Mutating a minibinder against a Bacteroidota ACT domain-containing protein

The target was an ACT domain-containing protein from Bacteroidota, possibly just one domain of the full protein. Its site consisted mainly of two exposed stretches of beta strand, with a helix and some loops alongside.

Target sequence: MIKILGIKIIDRIKEAGLTQGVLSKHASVITTRMGFHEVTDEVCSREAYIIIHLNGDPSEYERLEKDLEVLGGIEIREMVFNSENEPQNNLPGSGNVEILGLLVERAPEVVISVQKIFTSYGCNIRTRLGVNEVFFGQPAGMIILELKGDIKQRLLLERDLKSLQKVHVRTMVF

Starting binder, 76 residues: GRNVDVPIEIEKGEDFALVKIKVKDVPVSVEVDSSDLQEIKTEVRDLEVNGKKFTPYIFIIPVGKKVYELVVIFEN

The binder's third strand paired with the target around Arg128 and Gly130, and its seventh ran along target Thr31 to His37. All structures were computed, and so was every verdict on whether binding rose, fell or held; nothing was measured. Each mutant was made from the best design so far and compared with it.

1. Binder Val30, in the third strand, was changed to Leu. The valine only grazed target Thr127, Arg128 and Leu129. For this variant, the predicted strength of binding grew. Leucine rested against Thr127 and Leu129, and binder Val67 picked up a contact with target Val39. The longer hydrophobic side chain probably reached a surface that valine fell short of. Leu30 was carried forward.

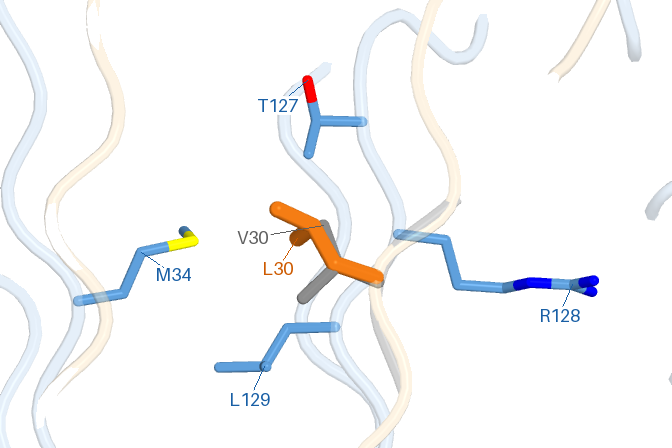
Val30 to Leu near target Met34, Thr127, Arg128 and Leu129, with the old side chain gray, the new one orange and target residues blue. Only one of the repeated predictions is pictured each time, with dashes for its possible hydrogen bonds; a bond that most other predictions lack is treated as absent in the text.

2. Binder Lys66 went to His and Ile73 to Ala, at opposite ends of the seventh strand. Lys66 lay against target Glu38 and Arg126 and formed a salt bridge with Glu146. Ile73 touched target Ile30 and made a backbone hydrogen bond with Thr31. The computed verdict was severe impairment, and no reliable bound arrangement emerged. Losing a positive charge, a hydrophobic contact or both could have been responsible. Neither mutation was kept.

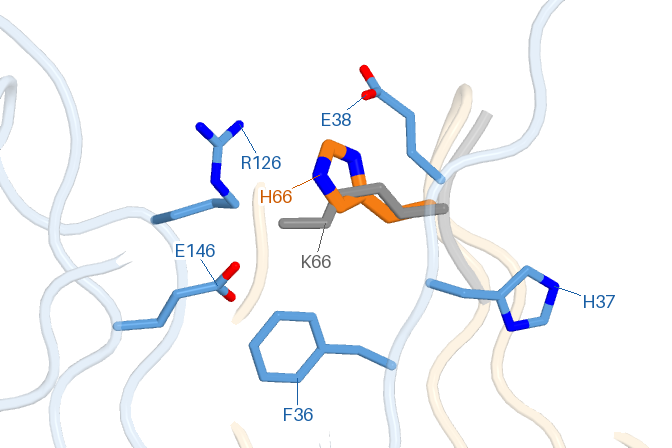
Lys66 to His, with target Phe36, His37, Glu38, Arg126 and Glu146.

3. Binder Glu31 was changed to Asn. This third-strand glutamate met target Arg128 through backbone pairing, side-chain contact and a salt bridge. The predicted outcome for engagement of the target was essentially no change. Asparagine lost the salt bridge but preserved the rest, suggesting that the charge pair contributed little. Glu31 stayed.

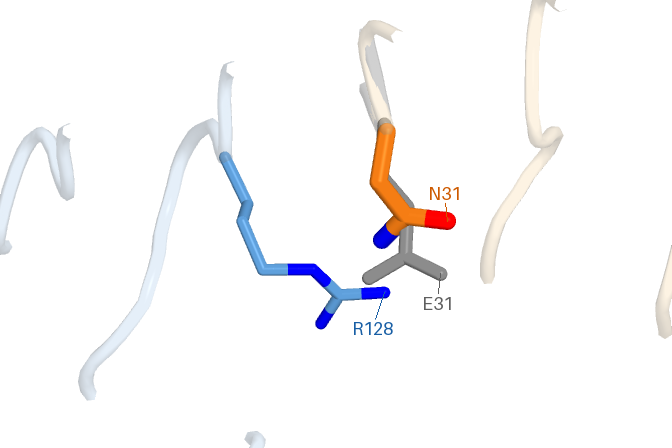
Glu31 to Asn beside target Arg128.

4. Binder Lys65, in the loop before the seventh strand, became Asn. Its contact had been a backbone hydrogen bond with target Val39. Modelled binding strengthened. That bond remained, and the differences appeared elsewhere: binder Asp33 gained a backbone hydrogen bond, close contact and a salt bridge with target Arg126. Meanwhile, binder Leu30 lost touch with target Thr127, and binder Tyr68 lost its hydrogen bond to target Glu146. A small shift in how the binder sat may have helped, though the local contacts did not explain the gain. Asn65 was carried forward.

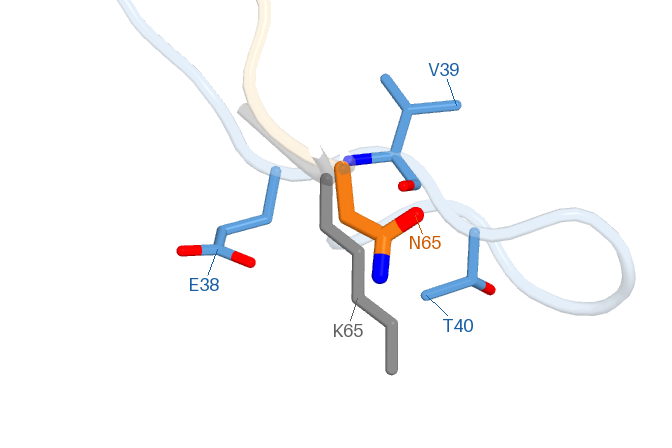
Lys65 to Asn near target Glu38, Val39 and Thr40.

5. Binder Val67 was changed to Asn. In the seventh strand, the valine paired its backbone with target His37 and leaned on both His37 and Val39. The predicted verdict was a large impairment, with no dependable model of the complex. Valine is branched, nonpolar and well suited to beta strands, so asparagine plausibly weakened both the strand and its fit against the target. Val67 was retained.

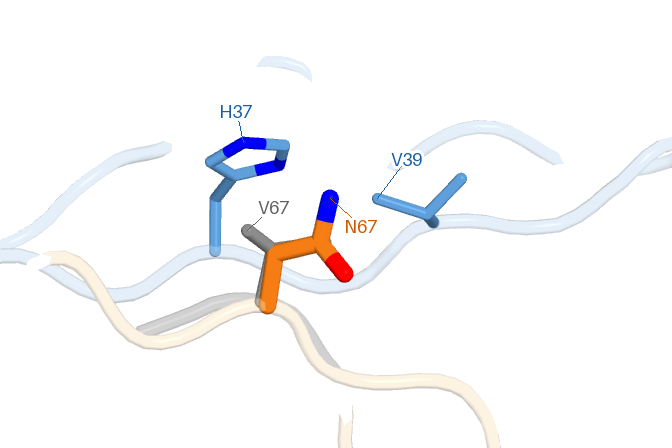
Val67 to Asn, with target His37 and Val39.

6. Binder Glu69 went to Lys and Leu70 to Met, midway along the seventh strand. Glu69 had a salt bridge with target Arg33 and a backbone hydrogen bond with Gly35, while Leu70 sat against Met34. The computed outcome for engagement was a heavy loss. Lys69 found no lasting partner, and Met70 merely brushed Met34 and Leu129. Binder Val28 also lost target Val131, and binder Asp33 lost its salt bridge to target Arg126 and its contact with Lys148. Putting a positive charge near Arg33 was a plausible cause, but the looser fit at position 70 could also have mattered. Both were discarded.

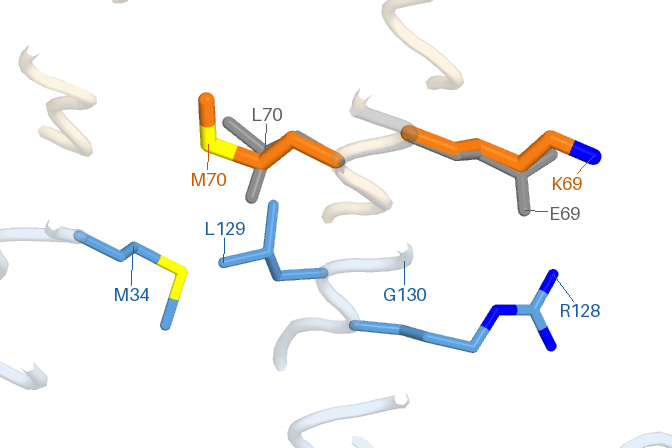
Glu69 to Lys and Leu70 to Met, with the old binder laid onto the new pose, near target Met34, Arg128, Leu129 and Gly130.

7. Binder Val28, a third-strand residue resting on target Val131, became Ile. The predicted strength of binding persisted at about the same level. Isoleucine touched the same residue, so its extra carbon apparently fitted without adding anything useful. Val28 stayed.

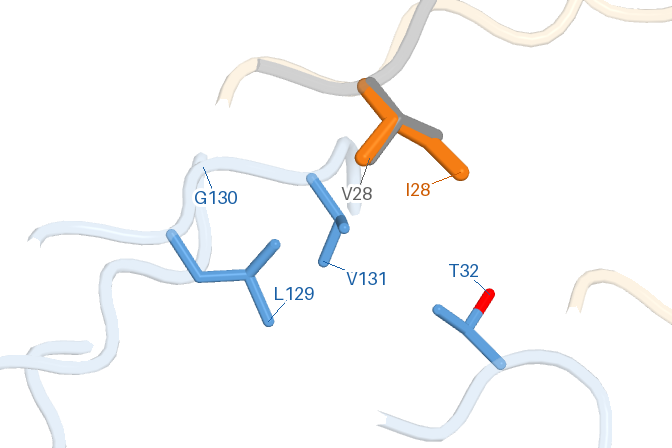
Val28 to Ile near target Thr32, Leu129, Gly130 and Val131.

8. Binder Phe54, in the sixth strand, was changed to Met. Its ring covered target Ala27 and Ser28. The modelled verdict was impairment. Methionine still reached both, but binder Asp33 lost its hold on target Arg126. New contacts from binder Leu30, Lys66 and Tyr68 to target Thr127, Arg126 and Glu146, respectively, evidently did not compensate. The broad, rigid ring may have seated the binder better than a flexible chain could. Phe54 was retained.

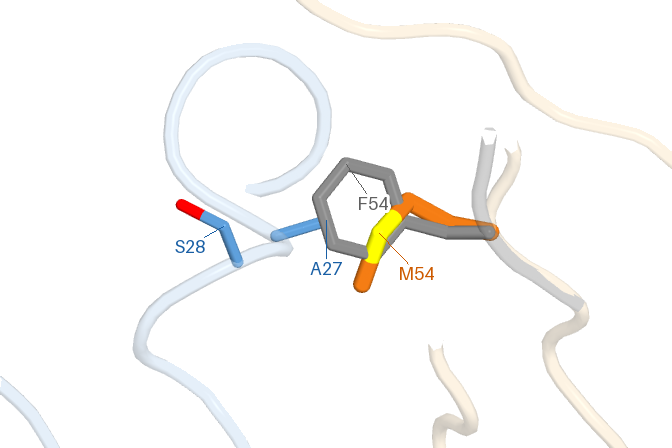
Phe54 to Met beside target Ala27 and Ser28.

9. Binder Val67 went to Asp and Val71 to Gln. These seventh-strand valines paired their backbones with target His37 and Arg33, respectively, and lay against those residues, with Val67 also touching Val39. Predicted engagement suffered a major loss, and the binder could not be placed with confidence. Given the result with Asn67, a small polar residue at 67 might have been enough to do this, leaving the role of Gln71 unknown. Neither was kept.

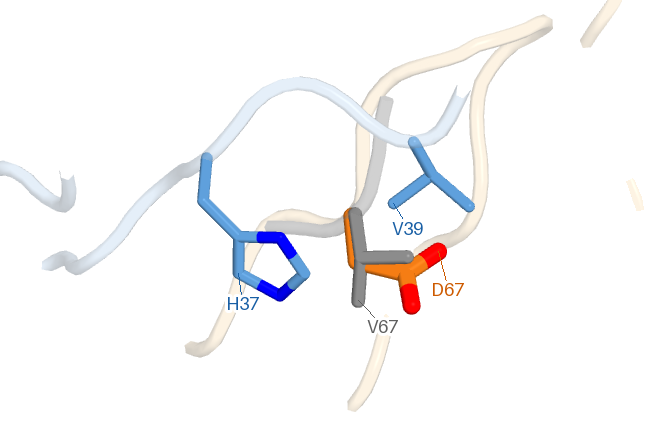
Val67 to Asp, with target His37 and Val39.

10. Binder Leu47, in the fifth strand, became Gln. The leucine sat against Ser24 on the target's helix. For this variant, computed binding weakened. Glutamine made only glancing contact with Ser24 and Ala27, although binder Leu30 regained target Thr127. The polar amide probably covered this patch less snugly than leucine's nonpolar branches. Leu47 stayed.

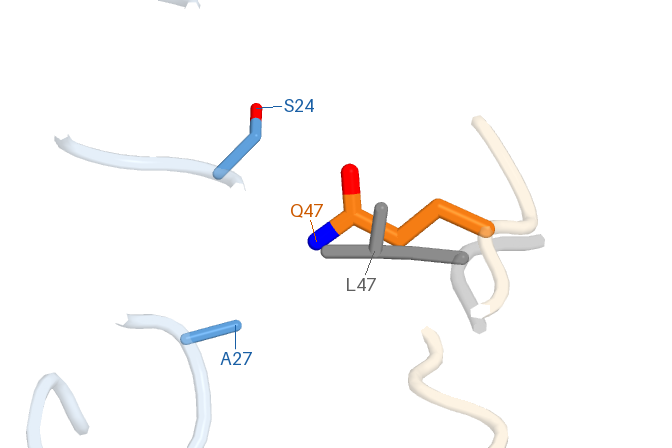
Leu47 to Gln near target Ser24 and Ala27.

11. Binder Asn65, the loop residue whose backbone bonded to target Val39, was changed to Glu. The predicted verdict was no real change. Glutamate preserved the bond and added contact with Thr40, but brought its negative charge near target Glu38, and these effects may have cancelled. Since both Asn and Glu fared better than the original Lys, simple charge attraction did not account for this position. Asn65 was retained.

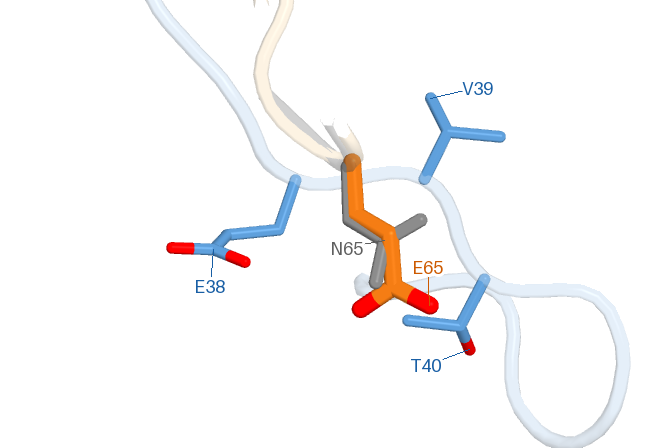
Asn65 to Glu near target Glu38, Val39 and Thr40.

12. Binder Val26 went to Lys and Lys66 to Arg. Val26, in the third strand, had no consistent target contact. Lys66 touched target Phe36 and formed a salt bridge with Glu146, close to the like charge of Arg126. The modelled outcome for engagement was an improvement. Lys26 hydrogen-bonded to target Thr32. Arg66 lay against Phe36 and Glu38 and formed salt bridges with both Glu38 and Glu146, while remaining near Arg126. Arginine's broad charged group likely suited the paired acids, but either mutation could have supplied the gain. Both were carried forward.

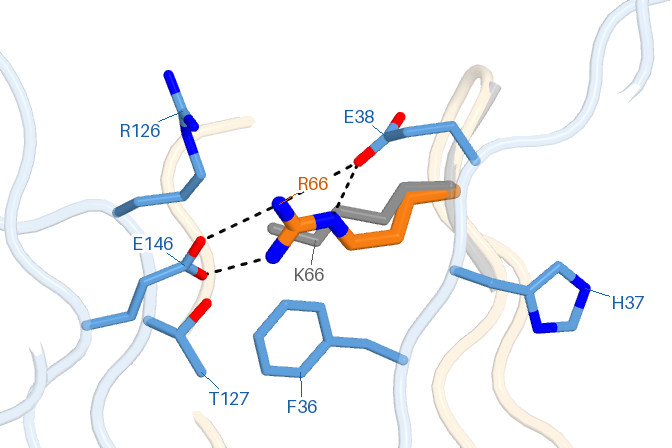
Lys66 to Arg among target Phe36, His37, Glu38, Arg126, Thr127 and Glu146.

13. Binder Asp33 went to Phe and Arg66 to His. Asp33, in the loop after the third strand, bonded to the backbone of target Arg126, touched Arg126 and Lys148, and by now had a salt bridge with Lys148. Arg66 bridged target Glu38 and Glu146 and touched Phe36. Predicted binding fell steeply. Phe33 kept the backbone bond and met Ile125, and His66 touched Glu38 and Arg126, but neither formed a salt bridge. The bridge from binder Glu69 to target Arg33 also disappeared, while binder Lys26 and Tyr68 gained hydrogen bonds to target Thr31 and Glu146, respectively. Lost charge pairing was the likely cause, though His66 was never tested alone. Both were discarded.

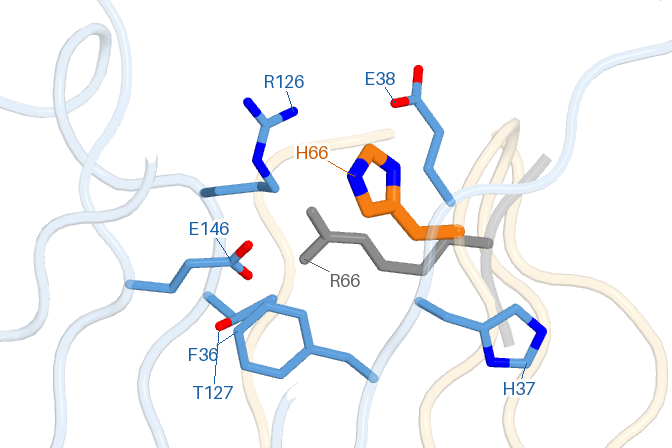
Arg66 to His among target Phe36, His37, Glu38, Arg126, Thr127 and Glu146.

14. Binder Lys26, hydrogen-bonded to target Thr32, became His. The computed verdict was little or no change. Histidine made the same bond, suggesting that a polar group reaching the threonine served as well as a full positive charge. Lys26 stayed.

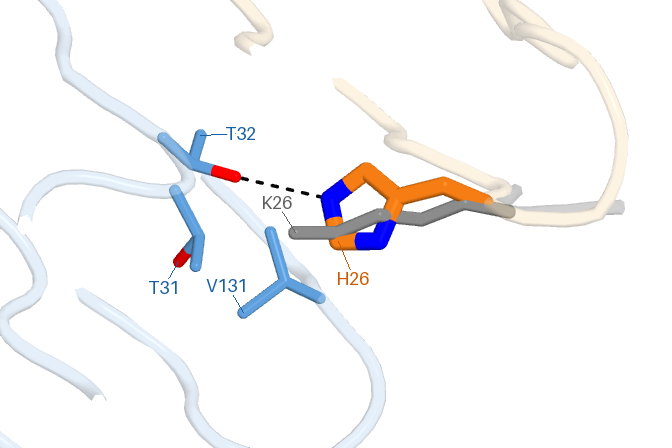
Lys26 to His near target Thr31, Thr32 and Val131.

15. Binder Lys26 went to Arg and Val71 to Ala. Lys26 bonded to target Thr32, while Val71 lay against target Arg33 and paired with its backbone. Predicted engagement was about unchanged. Arg26 kept the Thr32 bond, touched Thr31 and hydrogen-bonded to its backbone. Ala71 preserved valine's contacts. Both positions seemed tolerant, although a gain at one could have masked a loss at the other. Neither mutation was kept.

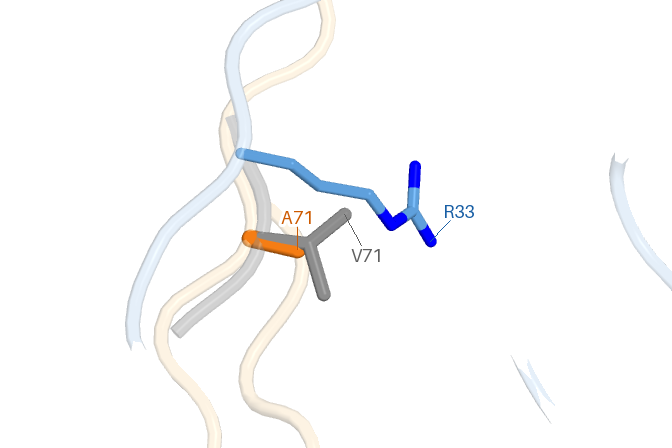
Val71 to Ala beside target Arg33.

The best design overall was mutant 12, carrying Val26 to Lys, Val30 to Leu, Lys65 to Asn and Lys66 to Arg. It was predicted to bind far better than the start, with a confidently modelled interface.

Final sequence: GRNVDVPIEIEKGEDFALVKIKVKDKPVSLEVDSSDLQEIKTEVRDLEVNGKKFTPYIFIIPVGNRVYELVVIFEN

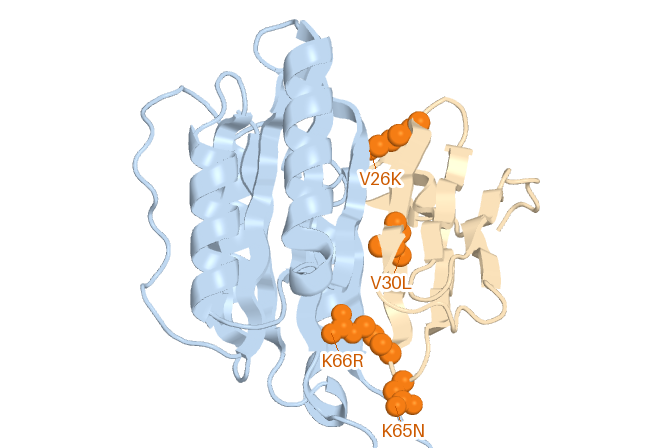
The whole final complex, with the target pale blue, the binder pale orange and side chains that differ from the start as orange spheres.

Taken together, the predictions favored backbone pairing along both target strands, through binder residues 29, 31 and 33 on one side and 65, 67, 69, 71 and 73 on the other. They favored nonpolar support from binder Leu30 against target Leu129, Val67 against His37, Leu47 against Ser24 and Phe54 over Ala27 and Ser28, with Val or Ile at 28 against Val131. Binder Val49, Tyr68 and Ile73 also lined the interface, but were never varied alone.

On evidence from paired mutations, the predictions also favored Arg at 66 between target Glu38 and Glu146, acids at 33 and 69 facing target Lys148 and Arg33, and a hydrogen-bonding side chain at 26 for target Thr32. Asn or Glu was preferred over Lys at 65, and the charge at 31 appeared dispensable. The clearest things to avoid were a small polar residue at 67, Gln at 47 and Met at 54, followed by combinations that removed or reversed the charges at 33, 66 or 69.